# Designing a nanobody against a DUF6318 domain

The surface this nanobody covers is a set of strands and neighboring loops, where aromatic and aliphatic side chains lie among charged ones. It belongs to a DUF6318 domain-containing protein from Actinomyces graevenitzii.

Target: MKWTPTAQEAKKRNEALKMQAPVRPEEIAQNTDEGAVATAKYAIELYNYTFATGNVDEYKALCISDRKSCVKVPVDTLKMHQNGGWVDPIQVTFVSGWVRKDVTKNVVVQLWFYRNASQEHSGQGELQDIPAGKFASLVTLKFDGVEWKVQEIYVEEKH

Starting nanobody: QVQLQESGGGLVQPGGSLRLSCSASGSSISDYWMGWYRQALGKQRELVANILTNGGAFYIDSVKGRFTISRDNAKNMVYLQMNSLKPEDTAVYFCNAFDPEARSDDSKDLYWGQGTQVTVSS

Co-folded model of the target and the binder:
Amino acid sequence: MKWTPTAQEAKKRNEALKMQAPVRPEEIAQNTDEGAVATAKYAIELYNYTFATGNVDEYKALCISDRKSCVKVPVDTLKMHQNGGWVDPIQVTFVSGWVRKDVTKNVVVQLWFYRNASQEHSGQGELQDIPAGKFASLVTLKFDGVEWKVQEIYVEEKH
Amino acid sequence: QVQLQESGGGLVQPGGSLRLSCSASGSSISDYWMGWYRQALGKQRELVANILTNGGAFYIDSVKGRFTISRDNAKNMVYLQMNSLKPEDTAVYFCNAFDPEARSDDSKDLYWGQGTQVTVSS
């Protein structure tokens, strides 16, 4: 059976596709703890922007490793949007973010934040709820001499 | 307060395997992100692997595909299976626990073990 979106669904998709890109932080070019934290927060916001709009270019430019969080997100996003799917825009409210001071070659930012409820739309009429919640994240980064790049993002729901 | 004790280190030839164990006491590890770090002579301590409370695992590039971190919350244990060992893996290996809800890194929610030596030599 071929699914046809309602006017309300078409409007929601159009709104998601027009979501404004998160502001790229000026601190991304600064090899400081503040730059690392700002970049990690930007990565979380960019993750949500990517799924809402289908625009993978900024995420791929930031998350450059061969690890799952960098590779799978653009692939899954493109597949979803090619099928007419999308995710309703998600806003994140950061509670804390700080650079782990344990000795490491990679810079590790620990975040926690709240996320609003949303829905994933398959493009075939199926909906999957994305609940609001509290999340902890570990973001690993490297400064490449010009700006911060993300190596991996881990996210875990907290209760 | 979590107390951590590593074991399983030793001398091994290149290409060999070792399994490190981290025994936790004092508190359950079920709410902590657990990790393995290593420190080679004259170098800074570096992250090797982390494992989240849900079992999601993270590895640095140089060990990905060769090392596997795992946890057994019921036994209060964390493991690091190290395969295809190289001389560059020679280091003291440390287990740690950190609270995913910590507000800063000078928090008392970051705990370390004493370390176990791994030496990869022909």
């Amino acid at each position: 059976m071929k699914w046809t979106p309602t006017a309300q669904e078409a409007k929601k998709r159009n709104e998601a596709l027009k979501m404004q890109a998160p502001v790229r932080p000026e601190e991304i070019a600064q090899n400081t703890d503040e730059g690392a934290v700002a970049t990690a927060k930007y990565a979380i916001e960019l993750y949500n922007y990517t799924f809402a709009t289908g625009n993978v270019d900024e995420y791929k430019a930031l998350c450059i490793s061969d690890r799952k969080s960098c590779v799978k997100v653009p692939v899954d996003t493109l597949k979803m949007h090619q099928n007419g799917g999308w995710v309703d825009p998600i806003q994140v409210t950061f509670v804390s973010g700080w650079v782990r001071k344990d000795v490491t070659k990679n810079v590790v930012v620990q975040l926690w934040f709240y996320r609003n409820a949303s829905q994933e739309h398959s493009g075939q009429g199926e909906l999957q709820d994305i609940p609001a919640g509290k999340f902890a994240s570990l973001v690993t980064l490297k400064f490449d001499g010009v700006e911060w790049k993300v190596q991996e993002i881990y996210v875990e729901e907290k209760h | 307060q979590v107390q951590l004790q590593e074991s399983g280190g030793g001398l091994v030839q290149p290409g060999g395997s070792l399994r490190l164990s981290c025994s936790a006491s004092g508190s359950s590890i079920s709410d902590y992100w657990m990790g393995w770090y290593r420190q080679a002579l004259g170098k800074q301590r570096e992250l090797v692997a982390n494992i989240l409370t849900n079992g999601g695992a993270f590895y640095i590039d140089s060990v990905k595909g060769r090392f596997t971190i795992s946890r057994d919350n019921a036994k209060n244990m964390v493991y690091l299976q190290m395969n295809s060992l190289k001389p560059e893996d020679t280091a003291v290996y440390f287990c740690n626990a950190f609270d995913p809800e910590a507000r800063s890194d000078d928090s008392k929610d970051l705990y370390w073990g004493q370390g176990t030596q791994v030496t990869v030599s022909s």

All structures here are computed, and changes in binding are judged from those models rather than from experiment. Numbering runs sequentially along each chain, not by an antibody scheme. Each candidate mutates the working design, the best nanobody so far, and is compared with it.

## Ala102Pro

Q: The starting nanobody has no reliable placement on the target, so its CDR3 residue Ala102 has no known partners. What does a rigid proline do here?

A: Predicted binding is reduced. The placement stays uncertain, leaving no contacts to explain why.

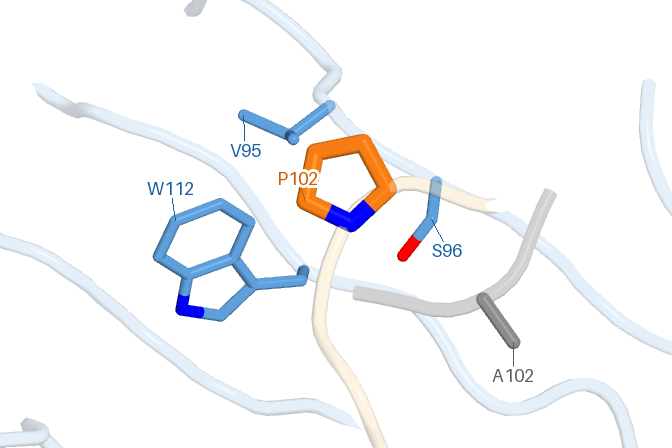
Ala102Pro near target Val95, Ser96 and Trp112, with the old binder laid onto the new pose (old side chain gray, new one orange, target residues blue). In every panel, a dashed line is a polar contact in that particular model; some don't hold up in repeat predictions, and the text doesn't count them.

## Asp106Ser

Q: Asp106, also in CDR3, likewise has no assignable contacts. What follows from trading its charge for a small hydroxyl?

A: Predicted binding is improved, and this becomes the working design. The nanobody now takes a defined position, although Ser106 makes no lasting contact with the target. The benefit may be indirect, through the shape or charge of this acidic loop.

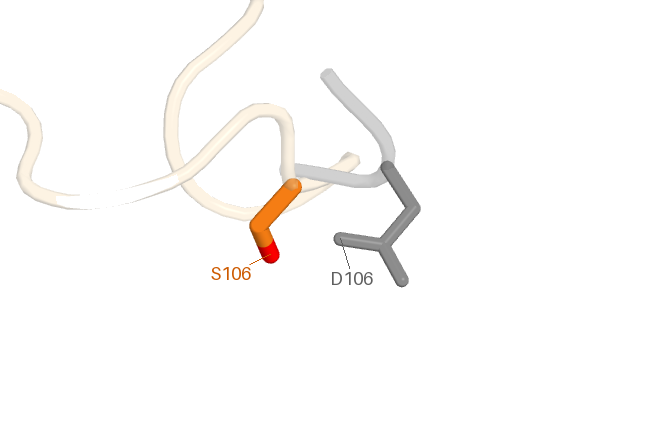
Asp106Ser, with no target residue close enough to draw.

## Glu101Asn/Arg103Ala

Q: In CDR3, Glu101 lies against target Trp112 and forms a salt bridge with target Lys134, while Arg103 grazes target Val95, Ser96, Trp98 and Trp112. What if both become shorter and neutral?

A: Predicted affinity falls sharply, and the model no longer settles on a pose. Losing the salt bridge is a plausible cause, but the two mutations cannot be separated.

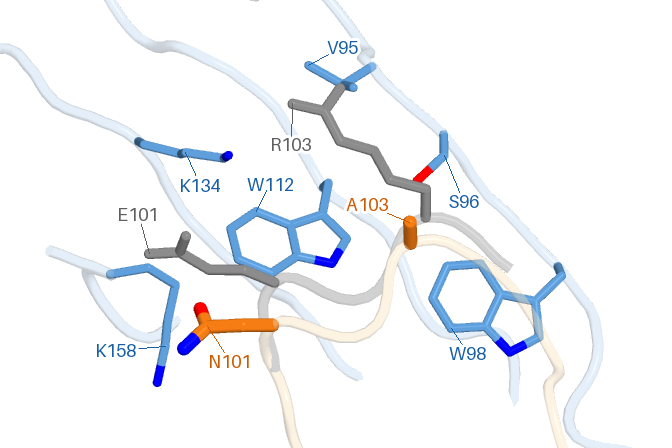
Glu101Asn/Arg103Ala with target Val95, Ser96, Trp98, Trp112, Lys134 and Lys158.

## Thr53Tyr/Asp105Trp

Q: Thr53 in CDR2 touches target Glu156 and hydrogen-bonds to it, partly through backbone. Asp105 in CDR3 rests against target Trp98 and bonds to the backbone of target Lys101. How do aromatics fare here?

A: The pair is computed to be strongly unfavorable, and the placement becomes unreliable. Either ring could disrupt the hydrogen bonds of the small polar residue it replaces.

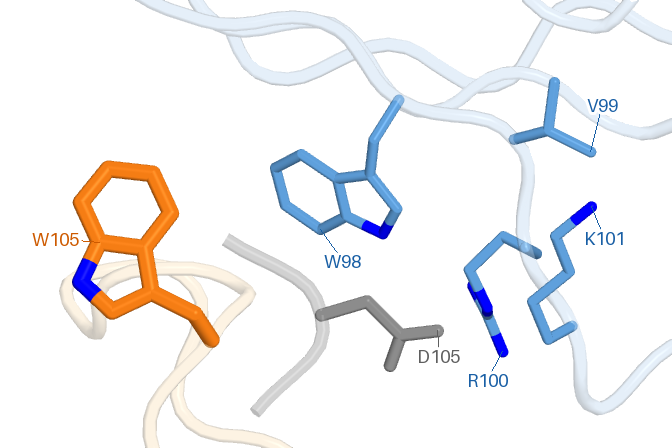
Asp105Trp with target Trp98, Val99, Arg100 and Lys101, the variant laid onto the earlier design's pose.

## Ser107Ala

Q: Ser107 in CDR3 has no persistent target partner. What happens without its hydroxyl?

A: Predicted binding is greatly reduced, and no dependable pose remains. Target contacts do not explain this.

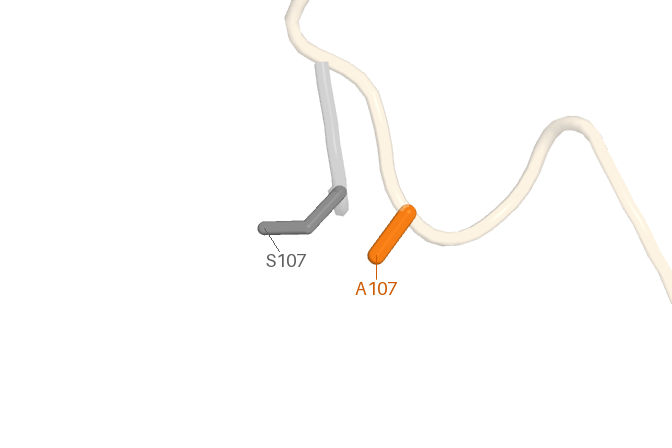
Ser107Ala, with no target residue near enough to show.

## Ala57Trp/Asp105Leu

Q: Ala57 in CDR2 makes a backbone hydrogen bond with target Tyr154, and Asp105 meets target Trp98 and the Lys101 backbone. What do larger hydrophobic residues bring?

A: They bring a steep fall in predicted affinity and an uncertain placement. Leucine cannot hydrogen-bond through its side chain, and tryptophan may crowd CDR2; either could be responsible.

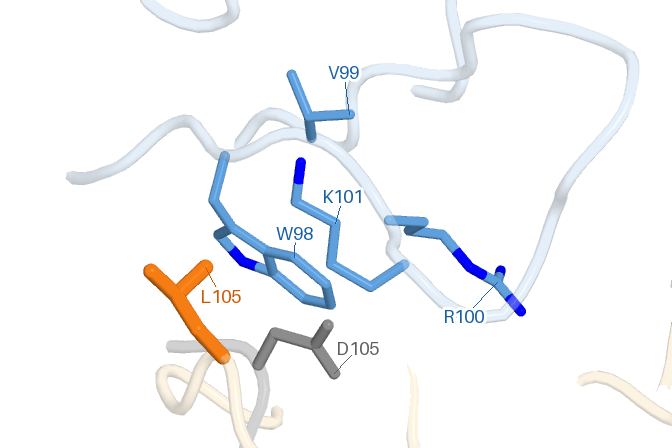
Asp105Leu with target Trp98, Val99, Arg100 and Lys101.

## Arg103Lys/Ser107Ala

Q: Arg103 only brushes target Val95, Ser96, Trp98 and Trp112, and Ser107 has no regular contact. How does a slimmer cation combine with the alanine?

A: Predicted affinity rises, and both mutations enter the working design. Lys103 settles against target Ser96, while Ala107 stays clear of the target. Binder Glu101 gains contact with target Lys134 and binder Lys108 with target Arg100, though framework Tyr37 loses its hydrogen bond to that arginine. Since Ser107Ala alone is unfavorable in the models, the lysine probably makes the difference, but it may need the alanine beside it in the loop.

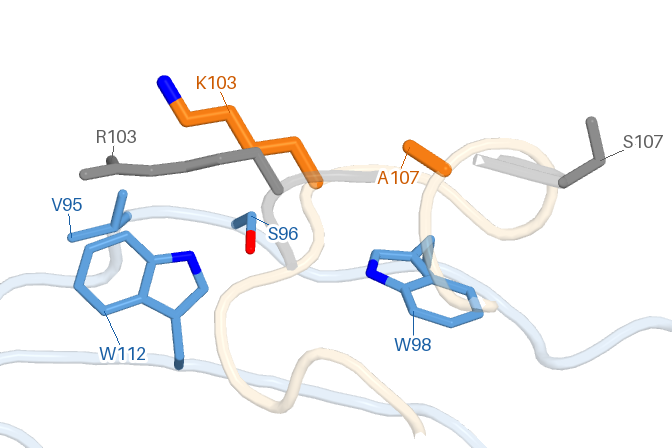
Arg103Lys/Ser107Ala with target Val95, Ser96, Trp98 and Trp112.

## Phe98Gln

Q: Phe98, at the base of CDR3, lies against target Arg100. What comes of swapping its ring for an amide?

A: The swap is computed to be favorable and is carried forward. Gln98 only skims target Arg100, and binder Asp99 gains a backbone hydrogen bond to target Gln110. Binder Thr53 and Glu101 lose close packing with target Glu156 and Lys134, respectively. A flexible polar residue may suit these charged surroundings and let CDR3 reseat.

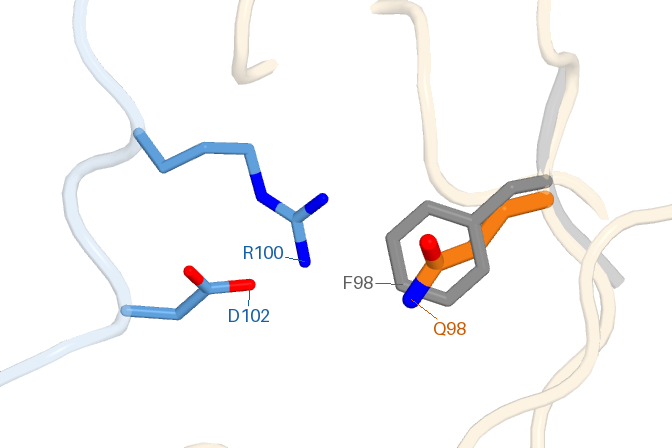
Phe98Gln with target Arg100 and Asp102.

## Asn54Glu/Asp105Gly

Q: Asn54 in CDR2 touches target Glu156 and shares a backbone hydrogen bond with it. Asp105 contacts target Trp98 and Lys101, bonding to the latter's backbone, but sits near the like charge of target Asp102. What if one position gains an acid and the other loses one?

A: Predicted binding is much reduced, with no trustworthy pose. Glu54 may repel target Glu156, and glycine gives up the aspartate's side-chain contacts. Their shares of the loss are unknown.

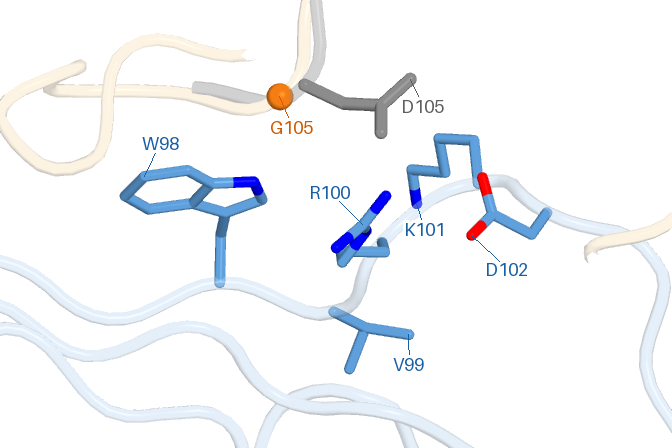
Asp105Gly with target Trp98, Val99, Arg100, Lys101 and Asp102.

## Ala102Pro in the updated loop

Q: Binder Ala102 now makes a backbone hydrogen bond with target Trp98. How does proline fare in this setting?

A: Predicted affinity falls. Pro102 leans on target Trp112 instead. Binder Gln98 gains a hydrogen bond to target Gln110, and binder Pro100 reaches target Trp112 and Ala136. However, binder Asp99 and Pro100 lose their backbone bonds to target Gln110, and binder Glu101 loses its salt bridge. Proline's constrained backbone probably reshapes the loop.

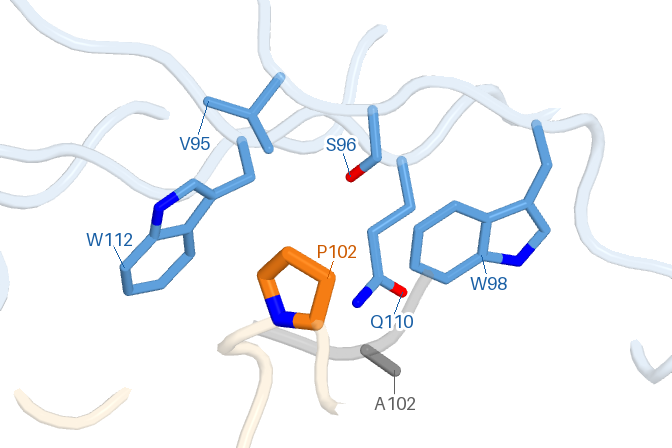
Ala102Pro with target Val95, Ser96, Trp98, Gln110 and Trp112.

## Pro100Ala

Q: Pro100 in CDR3 touches target Lys158 and has a backbone hydrogen bond with target Gln110. What does removing its ring do?

A: Predicted binding is essentially unchanged, so the working design keeps proline. Ala100 still meets target Lys158, and binder Glu101 gains packing with target Lys134. Backbone bonds from binder positions 99 and 100 to target Gln110, and from 102 to target Trp98, disappear, suggesting that these are not essential in themselves.

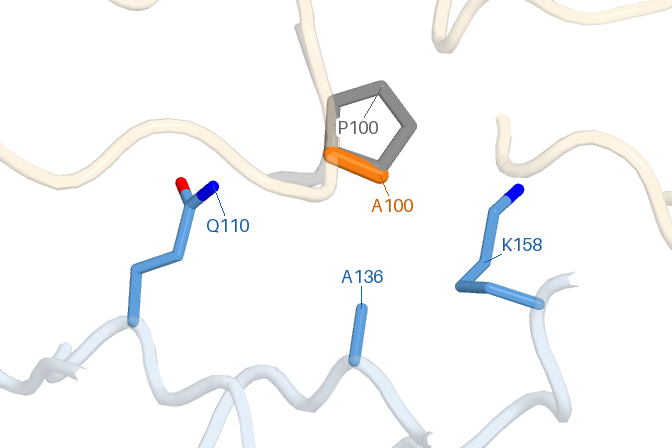
Pro100Ala with target Gln110, Ala136 and Lys158.

## Ser104Gly

Q: Ser104 in CDR3 makes only glancing contact with target Trp98. What is the effect of glycine?

A: It is computed to be highly unfavorable. Gly104 grazes the same tryptophan, but contacts shift elsewhere. Binder Trp33, Gln44 and Thr53 pick up target Ser137, Thr104 and Glu156, respectively. Binder Leu47 and Phe58 lose packing with target Asp102 and Val108, and binder Asp105 loses its bond to the target's Lys101 backbone. Extra loop flexibility may unsettle the whole fit.

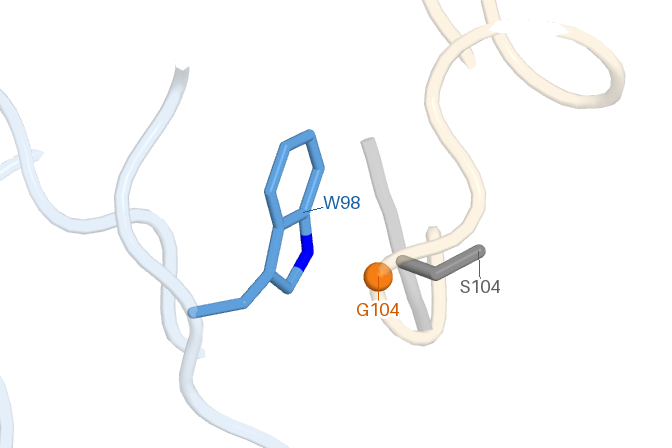
Ser104Gly with target Trp98.

## Phe58Tyr/Lys103Gln

Q: Phe58 in CDR2 nestles among target Val103, Val108, Thr140 and Tyr154, and Lys103 touches target Ser96. What results from adding a hydroxyl to one and neutralizing the other?

A: Predicted affinity holds about level, and neither mutation is kept. Tyr58 retains those partners except target Val103, while Gln103 lightly brushes target Val95, Ser96, Trp98 and Trp112. The ring seems to matter more than the hydroxyl or the charge, although opposing effects could cancel.

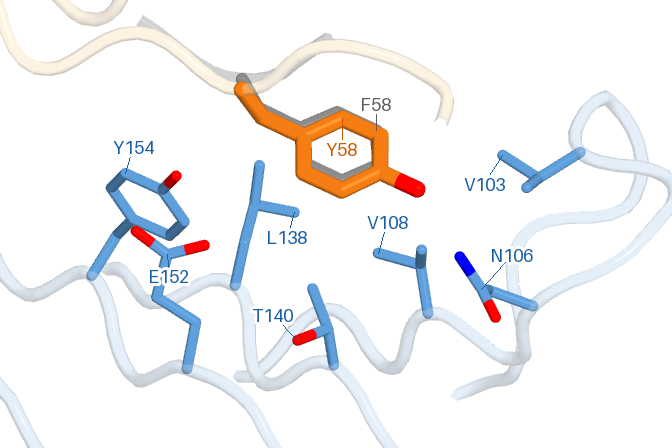
Phe58Tyr with target Val103, Asn106, Val108, Leu138, Thr140, Glu152 and Tyr154.

## Pro100Phe

Q: Binder Pro100 sits by target Lys158, its backbone bonded to target Gln110. How does an aromatic ring do here?

A: Predicted binding drops heavily. Phe100 touches target Ala136, Glu157 and Lys158, and binder Thr53 regains packing with target Glu156. Yet binder Trp33 and Phe58 lose packing with target Glu156 and Thr140, and the backbone bonds to target Gln110 go. Alanine sheds those bonds without penalty, so bulk displacing the other loops is the likelier cause.

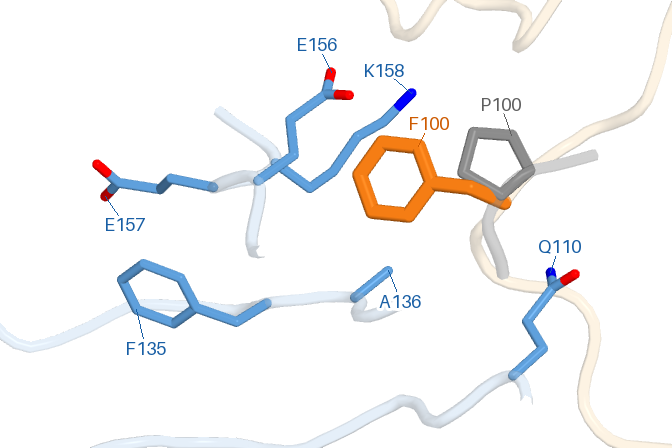
Pro100Phe with target Gln110, Phe135, Ala136, Glu156, Glu157 and Lys158.

## Ala102Phe

Q: Binder Ala102 contacts target Trp98 through a backbone hydrogen bond. What happens with phenylalanine?

A: Predicted affinity falls a long way, and the nanobody can no longer be placed reliably. There may be too little room for a ring against these strands.

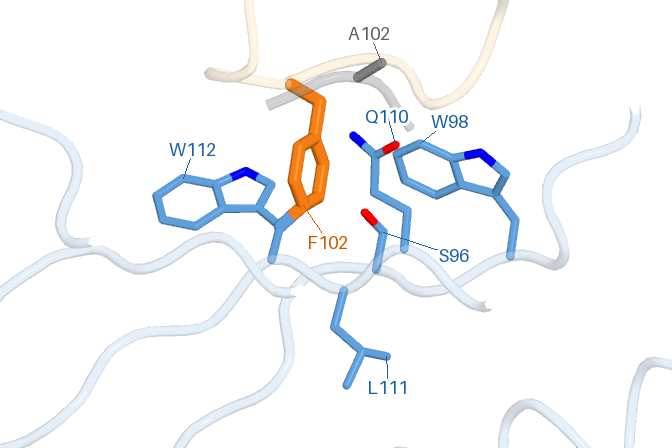
Ala102Phe with target Ser96, Trp98, Gln110, Leu111 and Trp112.

## Ala102Tyr

Q: What about tyrosine, a more polar aromatic, in place of the same alanine and its bond to target Trp98?

A: This too is computed to be strongly unfavorable. Tyr102 merely skims target Trp98 and Gln110. Binder Lys103 shifts from target Ser96 to Trp98, binder Asp105 loses packing with that tryptophan, and binder Asp99 loses its bond to target Gln110. Binder Thr53 and Lys64 gain contact with target Glu156 and Arg67. Together with proline and phenylalanine, this suggests the position needs a small, unconstrained residue.

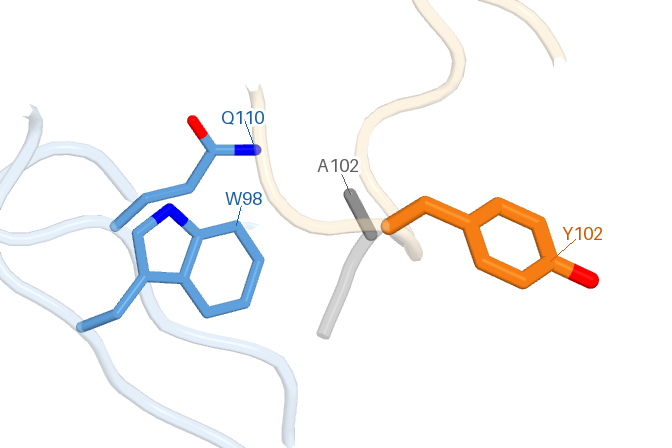
Ala102Tyr with target Trp98 and Gln110.

## Leu52Ser

Q: Leu52 in CDR2 rests against target Glu156. What does a small polar residue do beside that acid?

A: Predicted binding is severely reduced, and the pose becomes uncertain. Leucine's bulk may cover the glutamate's aliphatic stem or support CDR2 in a way serine cannot.

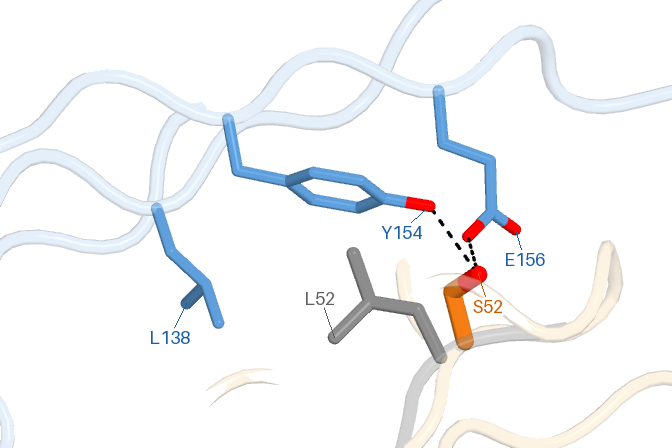
Leu52Ser with target Leu138, Tyr154 and Glu156.

## The best design and what the target wants

The best design carries Phe98Gln/Arg103Lys/Asp106Ser/Ser107Ala, all in CDR3. Its predicted binding is greatly improved over the start, though the modelled interface is only moderately confident.

Final nanobody: QVQLQESGGGLVQPGGSLRLSCSASGSSISDYWMGWYRQALGKQRELVANILTNGGAFYIDSVKGRFTISRDNAKNMVYLQMNSLKPEDTAVYFCNAQDPEAKSDSAKDLYWGQGTQVTVSS

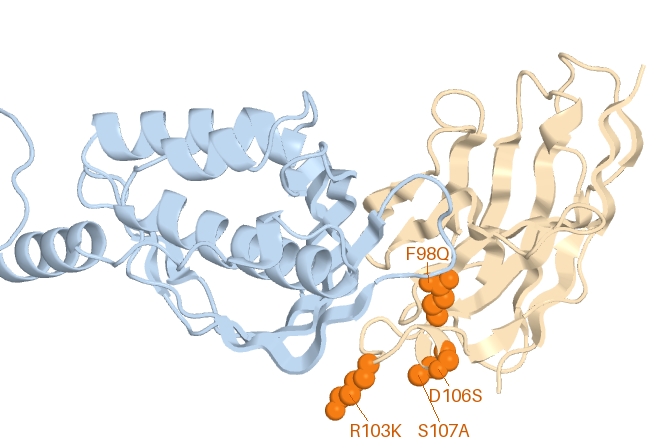
The whole final complex, with the target pale blue, the binder pale orange and side chains that differ from the start as orange spheres.

The predictions favor surrounding target Glu156 with uncharged residues: binder Trp33 and Leu52 for packing, and Thr53 and Asn54 for hydrogen bonds. Binder position 58 suits an aromatic ring against target Val108, Thr140 and Tyr154. The target's loop residues Arg100 and Asp102 take hydrogen bonds from binder Tyr37, with binder Asn50 bonding to the arginine and Lys108 forming a salt bridge with the aspartate.

In CDR3, the models favor glutamine over phenylalanine at 98, a compact residue at 100, alanine at 102, and serine at 104 and 106. Lysine at 103 works together with alanine at 107. Binder Glu101, paired with target Lys134, and Asp105, bonded to the target's Lys101 backbone, look worth keeping, although each is replaced only alongside another mutation.

The predictions argue against aromatics at binder positions 100 and 102, proline at 102, glycine at 104 and serine at 52. Above all, they favor a CDR3 that fits as a whole, so even residues with little target contact deserve care.